Editing a helical minibinder against Bacillota thioredoxin

The target is a thioredoxin from Bacillota, possibly one domain of a longer protein. The site is a short helix and its neighbouring loops, a surface that mixes hydrophobic side chains, cysteines and charged groups.

Target sequence: MKIEVFESGCCKPSNVYGLVERAVNESSVNAEMTKVSDTIEAVKRGIIRTPALVIDDKVVCAGRVPEYDEIVNWLSGGKSSR

Starting binder, 86 residues: SMEKEAEKLIKMAEGLESKKFKEAAKFFRDVIKDKNIPEEIRRYVLLAFKRYVREAKKEAGNKEAVDDLAAQLRFTMKKIVKKAKQ

All structures and binding effects here are model predictions, and none is an experimental measurement.

The starting binder, the first lead, meets the target with helices 3 and 4. On helix 3, Y44 lies against target I40 and K44, L47 and A48 against target V43, and R51, Y52 and E55 around target I48. On helix 4, F75 touches target C10, T76 and K79 touch target T39, and I80 and K83 touch target I40. Each design is made from the current lead and compared with it. Edits always refer to the binder, and target residues are marked as such.

What K8R and I80L do together, basically, is leave predicted binding as it was. Position 8, on helix 1, has no stable contact with the target as either residue. On helix 4, L80 keeps the isoleucine's contact with target I40 and adds target T39. Trading one hydrophobic side chain for another of equal size seems tolerated here. The current lead stays.

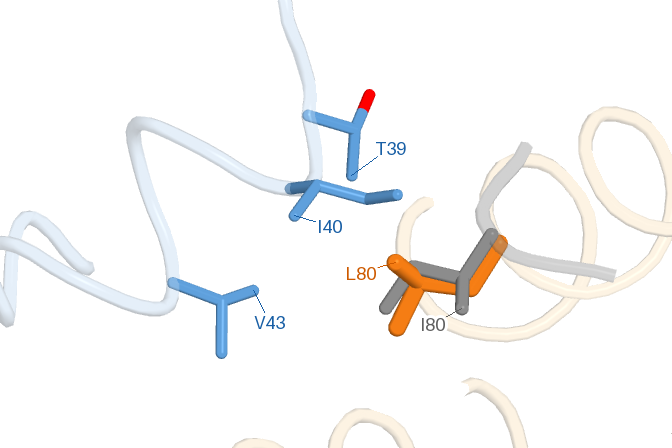
I80L beside target T39, I40 and V43, with the old side chain in gray, the new one in orange and target residues in blue. Each close-up shows one of several predicted models, with close polar atoms joined by dashes; the discussion ignores those that don't recur across predictions.

In the A71H variant, the binder's predicted hold on the target is unchanged. A71, on helix 4, makes no lasting contact, and the longer histidine only grazes target C10 and C11. So light a touch probably buries too little surface to matter. The edit is not kept.

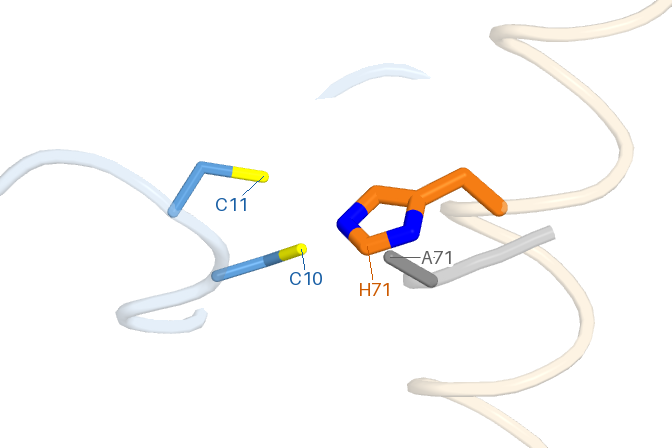
A71H beside target C10 and C11.

With Y44A and I80V, the binder is predicted to bind more loosely than the current lead. Y44 and I80 both rest on target I40, one from each helix, and Y44 also reaches target K44. The variant has no reliably modelled position on the target, so its contacts are unknown. Shrinking both side chains may leave target I40 poorly covered, though their effects cannot be separated. Both edits are dropped.

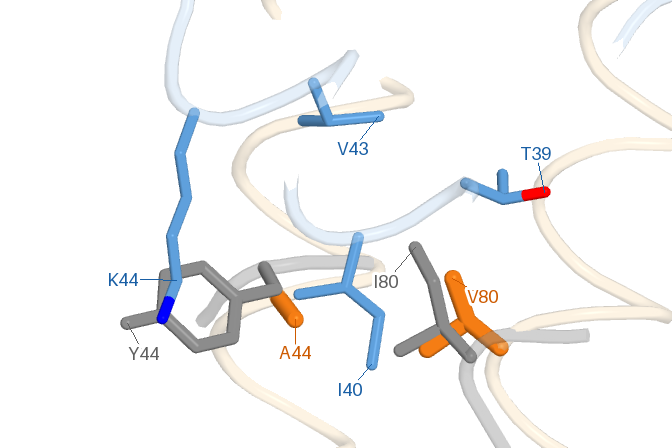
I80V and Y44A with target T39, I40, V43 and K44.

Next are E59K and K79E. Predicted verdict: neutral. E59, on helix 3, only brushes target R49, and lysine puts a like charge near that arginine. On helix 4, position 79 leans on target T39 with either charge, which suggests that this contact depends on the carbon part of the side chain. Neither reversal is kept.

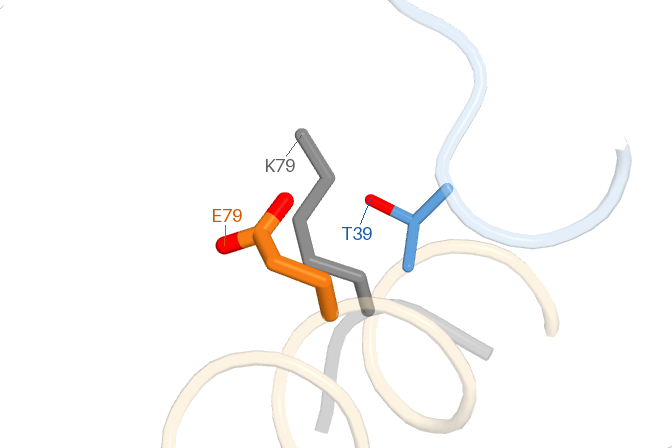
K79E beside target T39.

The combined effect of L47V, Y52R and A71F is to reduce predicted binding. In the current lead, L47 sits against target V43, Y52 lies on target I48 and hydrogen-bonds to its backbone, and A71 is out of contact. The variant cannot be placed with confidence. A shorter side chain at 47 or a positive charge at 52, near target I48 and R49, could be responsible, but no edit is isolated. The current lead stays.

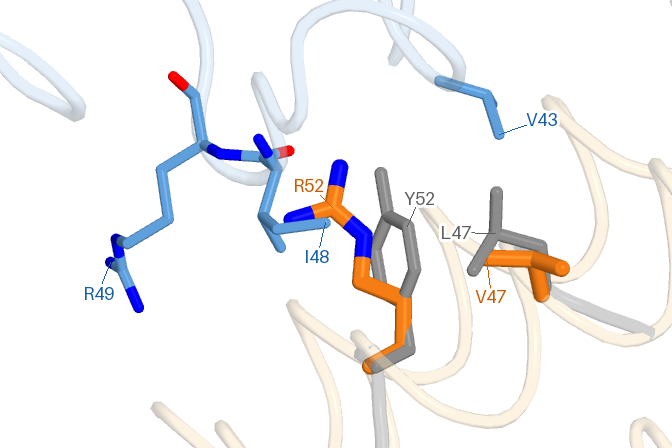
Y52R and L47V, overlaid on the earlier design's pose, with target V43, I48 and R49.

In the variant with L69E and F75S, the modelled hold on the target is weaker. Before these helix 4 edits, L69 just reaches target R49 and F75 rests on target C10. Afterwards the binding geometry is uncertain. Glutamate might seem a natural partner for arginine, but the pair of edits replaces two hydrophobic side chains with polar ones, plausibly costing buried surface. Neither is kept.

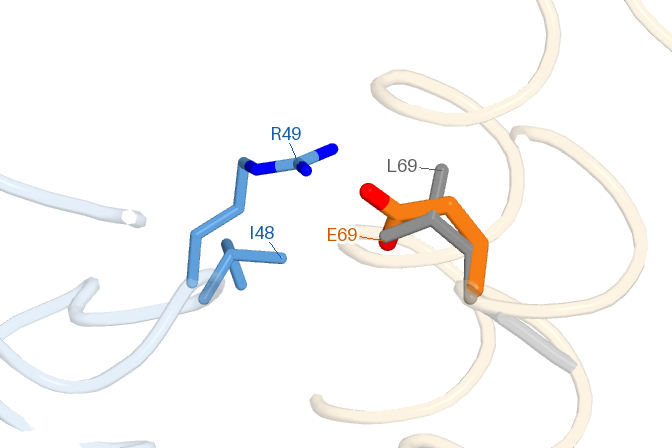
L69E, overlaid on the earlier design's pose, with target I48 and R49.

With R51L and Y52H on helix 3, the binder is predicted to bind more tightly. R51 touches target G46 and I48, while L51 touches only the latter. H52 stays on target I48 but lacks the tyrosine's backbone hydrogen bond, so that bond appears dispensable. Leucine may suit this hydrophobic neighbour better than a charged arginine does, although the gain belongs to the pair. This design becomes the current lead.

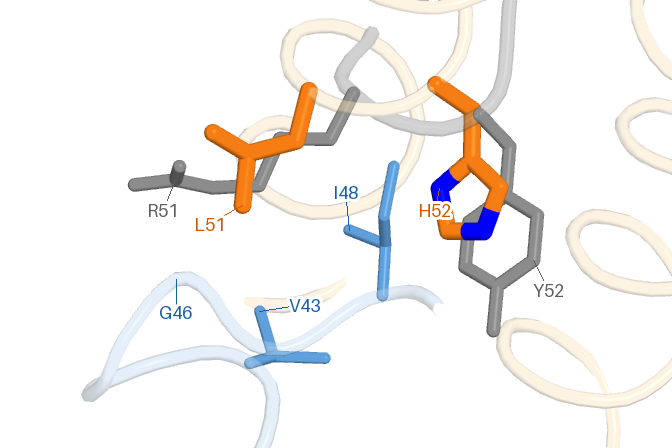
R51L and Y52H with target V43, G46 and I48.

Next are A48K and E55V, both on helix 3. Predicted verdict: a large loss. In the current lead, the small A48 sits directly against target V43 and E55 runs alongside target I48. No dependable pose emerges for the variant. A long, charged lysine probably fits badly in alanine's space, and valine also removes a negative charge from near target R49. Both edits are dropped.

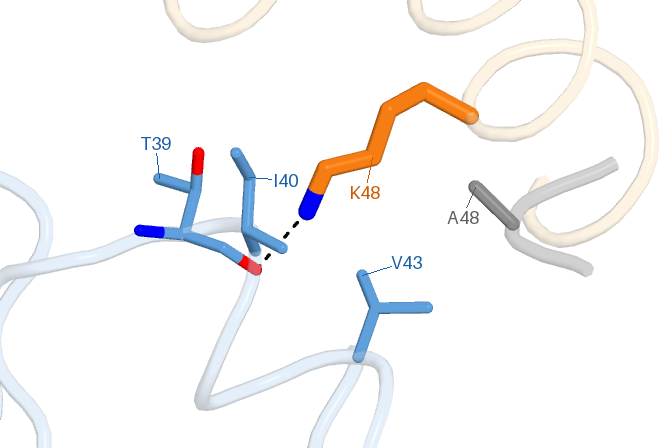
A48K with target T39, I40 and V43.

What Q72F does, basically, is boost predicted binding. Q72, on helix 4, only skims target C10 and I48. Phenylalanine settles against target C10, C11, R49 and T50, and the binder's F75 gains a contact with target S8. The ring appears to fill a space between two target loops that the flexible, polar glutamine left loosely occupied. As a lone edit it earns the credit, and it enters the current lead.

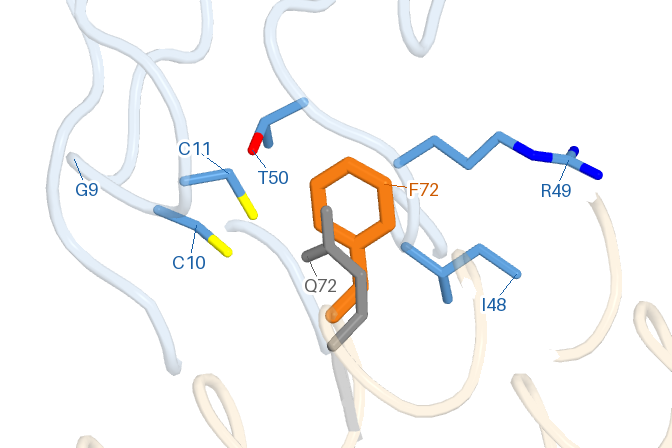
Q72F with target G9, C10, C11, I48, R49 and T50.

In the A71V variant, the computed hold on the target is unchanged. A71 now has a faint contact with target C10, and valine makes no consistent one. Together with the histidine result, this suggests that position 71 lies at the rim of the interface and contributes little. Alanine stays.

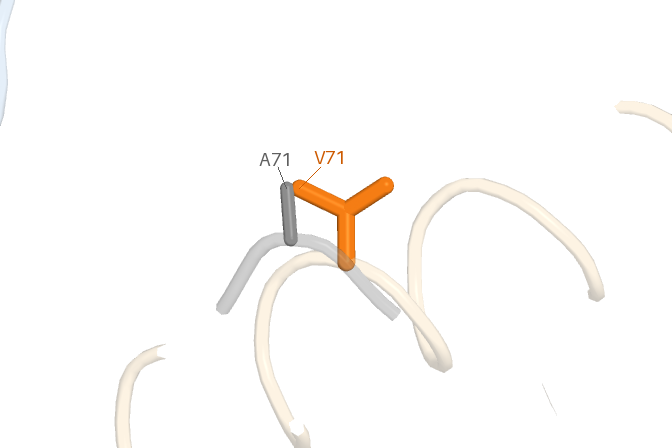
A71V, with no target residue near enough to be drawn.

With E59D and T76W, the binder is expected to bind more loosely. E59 forms a salt bridge with target R49 in the current lead, and the shorter aspartate loses it. On helix 4, tryptophan extends the threonine's contact with target T39 to target A42, V43, I47, I48 and T50, while the binder's F72 loses target T50. The big ring may crowd its neighbour, or the missing salt bridge may outweigh the added surface. Touching more residues does not ensure a better fit, and neither edit is kept.

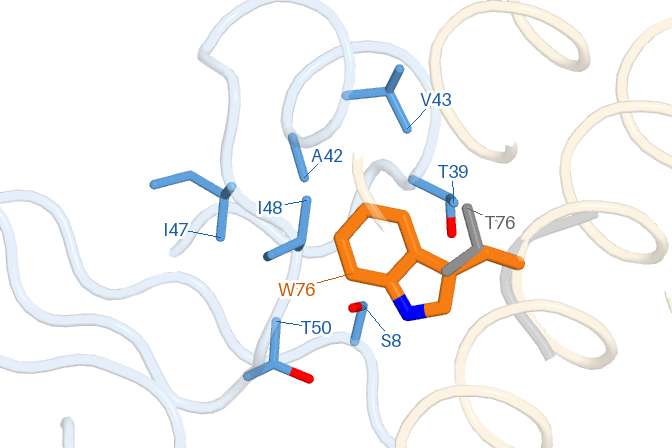
T76W with target S8, T39, A42, V43, I47, I48 and T50.

Next are L47I, E59S and F75M. Predicted verdict: loss. Isoleucine at 47 still meets target V43, but S59 gives up the salt bridge to target R49. F75 covers target S8, G9 and C10, whereas methionine touches only target C11. The binder's K79 gains a hydrogen bond to the backbone of target G9, but F72 loses target C10, C11 and T50. One reading is that the ring at 75 helps seat F72, though the other edits may contribute. The current lead stays.

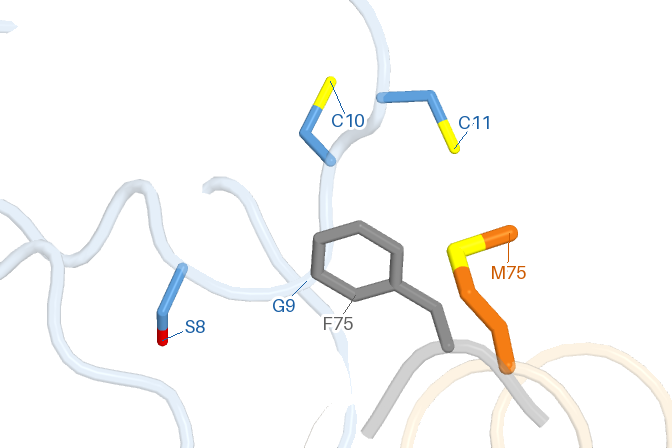
F75M with target S8, G9, C10 and C11.

Together, H52A, L69I and I80L raise predicted binding. Each position keeps its partner: 52 on target I48, 69 on target R49 and 80 on target I40. The shifts are elsewhere in the binder, where L51 gains target G46, Y44 loses target I40, and F72 exchanges target C11 and R49 for target T39 and I48. A smaller residue at 52 may let the helices settle differently, but this is not tested alone. I80L was earlier part of a neutral pair. All three edits are carried forward.

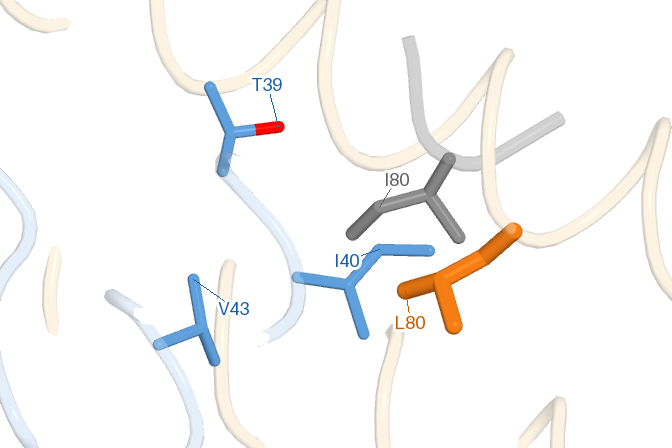
I80L with target T39, I40 and V43.

In the variant with A48I and L51N, the predicted hold on the target is much weaker. I48 on the binder still touches target V43, but N51 loses target G46 and barely reaches target I48. Along helix 3, L47, A52 and E55 lose target V43, I48 and R49 respectively, while F72 and T76 pick up target V43. Extra bulk at 48 may prop helix 3 away from the surface, and polar asparagine is a poor substitute for leucine's packing. Neither edit is kept.

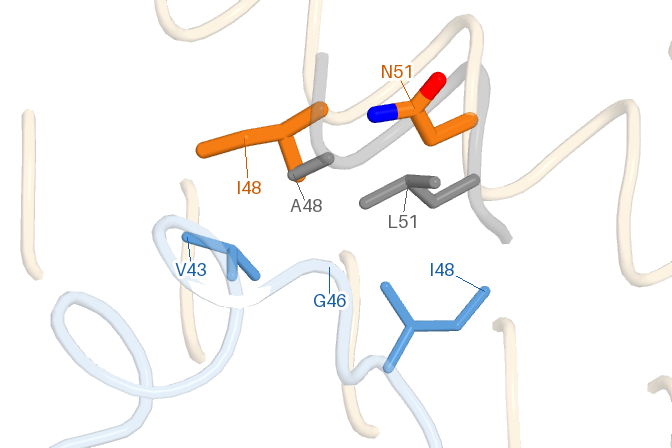
L51N and A48I with target V43, G46 and I48.

With Y44L, G61S and R74T, the binder is modelled as binding more tightly. Leucine at 44 rests on target K44 just as tyrosine does. Position 61, in a loop, and position 74, on helix 4, have no lasting target contact before or after. The contacts do not explain this gain. The three edits enter the current lead together.

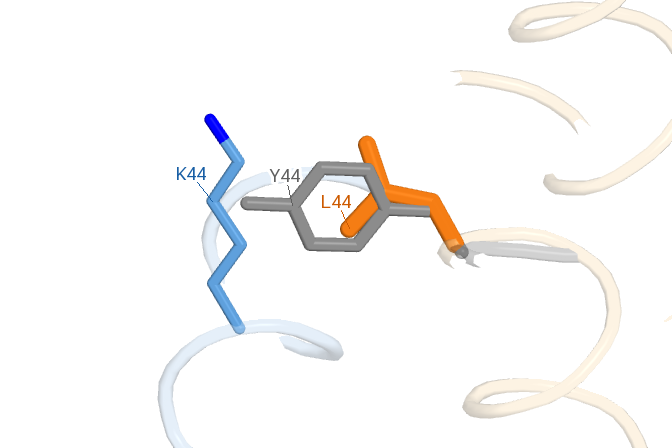
Y44L beside target K44.

Next are D68Q, F75H and L80P, all on helix 4. Predicted verdict: a large loss. Q68 adds a hydrogen bond to target R49, H75 keeps target C10 and T39, and P80 keeps target I40. The binder's L44 gains target I40, but K79 loses it and F72 loses target C10. Proline lacks the backbone NH that a helix needs and may distort this one, while histidine is a more polar ring than phenylalanine. Either could outweigh the new bond. The edits are dropped.

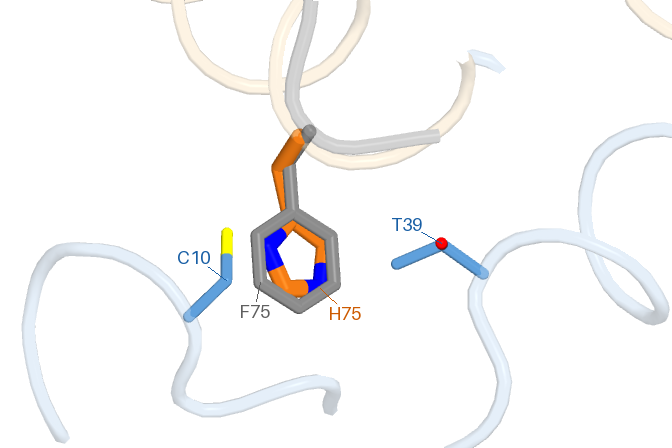
F75H with target C10 and T39.

What L47R does, basically, is leave predicted binding where it was. Arginine keeps the leucine's contact with target V43 and adds hydrogen bonds to the backbone of target V43 and K44. The binder's E59 also gains packing against target R49. The new bonds may only repay the cost of taking those polar groups out of water and fixing a flexible side chain. Leucine stays.

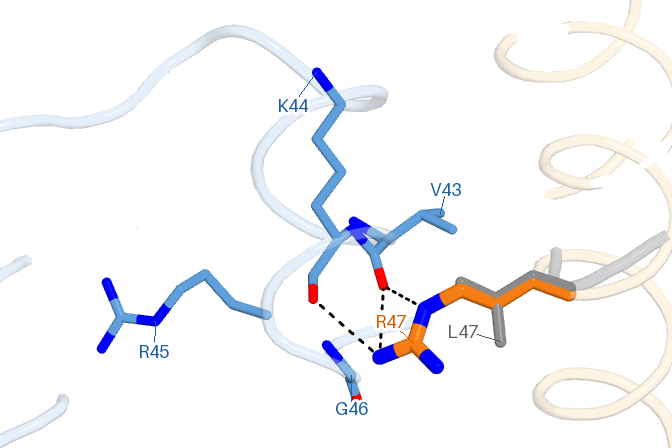
L47R with target V43, K44, R45 and G46.

In the variant with L47R and K50R, the predicted hold on the target is again unchanged. R47 makes the same packing contact and backbone hydrogen bonds. Position 50, also on helix 3, engages the target as neither lysine nor arginine, consistent with its adding nothing. Neither edit is kept.

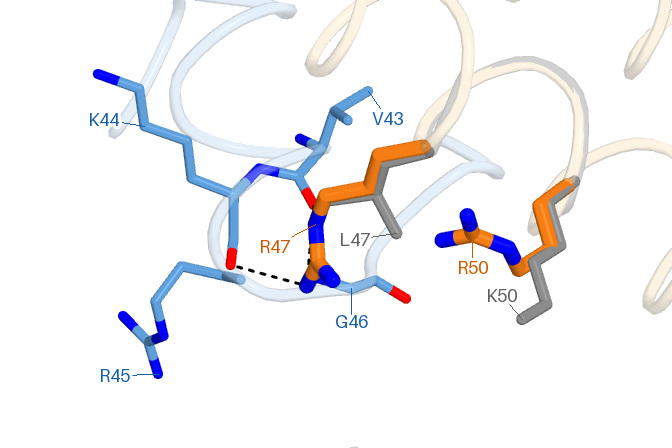
L47R and K50R with target V43, K44, R45 and G46.

The best design overall is the lead completed by Y44L, G61S and R74T. It also differs from the start by R51L, Y52A, L69I, Q72F and I80L. It is predicted to bind far better than the starting binder, with a confidently modelled interface.

Final binder: SMEKEAEKLIKMAEGLESKKFKEAAKFFRDVIKDKNIPEEIRRLVLLAFKLAVREAKKEASNKEAVDDIAAFLTFTMKKLVKKAKQ

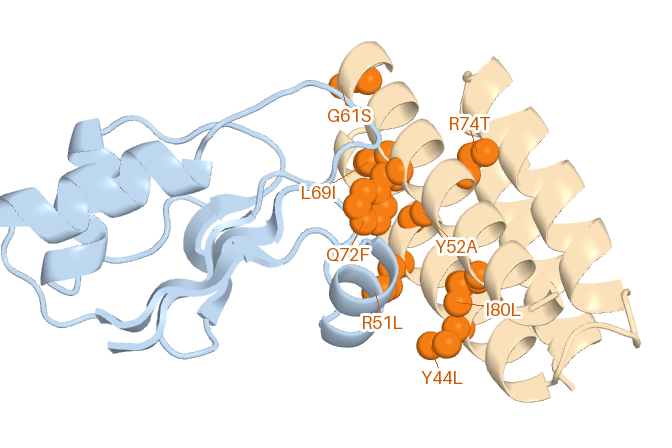
The final complex, with the target in pale blue, the binder in pale orange and side chains that differ from the start as orange spheres.

For this target, the predictions favor a closely fitted hydrophobic face with charges around its rim. On binder helix 4, the clearest preference is phenylalanine at 72, against target C10, T39, I48 and T50. Beside it, they favor keeping F75 on target C10 and T39, a modest threonine at 76 that hydrogen-bonds to target T39, and aliphatic residues at 69 and 80 against target R49 and I40. On helix 3, they favor leucine at 51 over target G46 and I48, with alanine at 48 against target V43. Alanine suffices at 52, leucine serves at 44, and 47 accepts leucine or arginine.

At the rim, the final model pairs binder E55 and E59 with target R49, E64 with target K12, and K79 with target D38, though none of these salt bridges is tested alone. The predictions lean against enlarging 48 or 76, replacing the phenylalanine at 75, putting asparagine at 51, shortening E59, shrinking 44 and 80 together, and placing proline in helix 4. All of these cautions come from combined edits, so they are less certain than the preference for F72.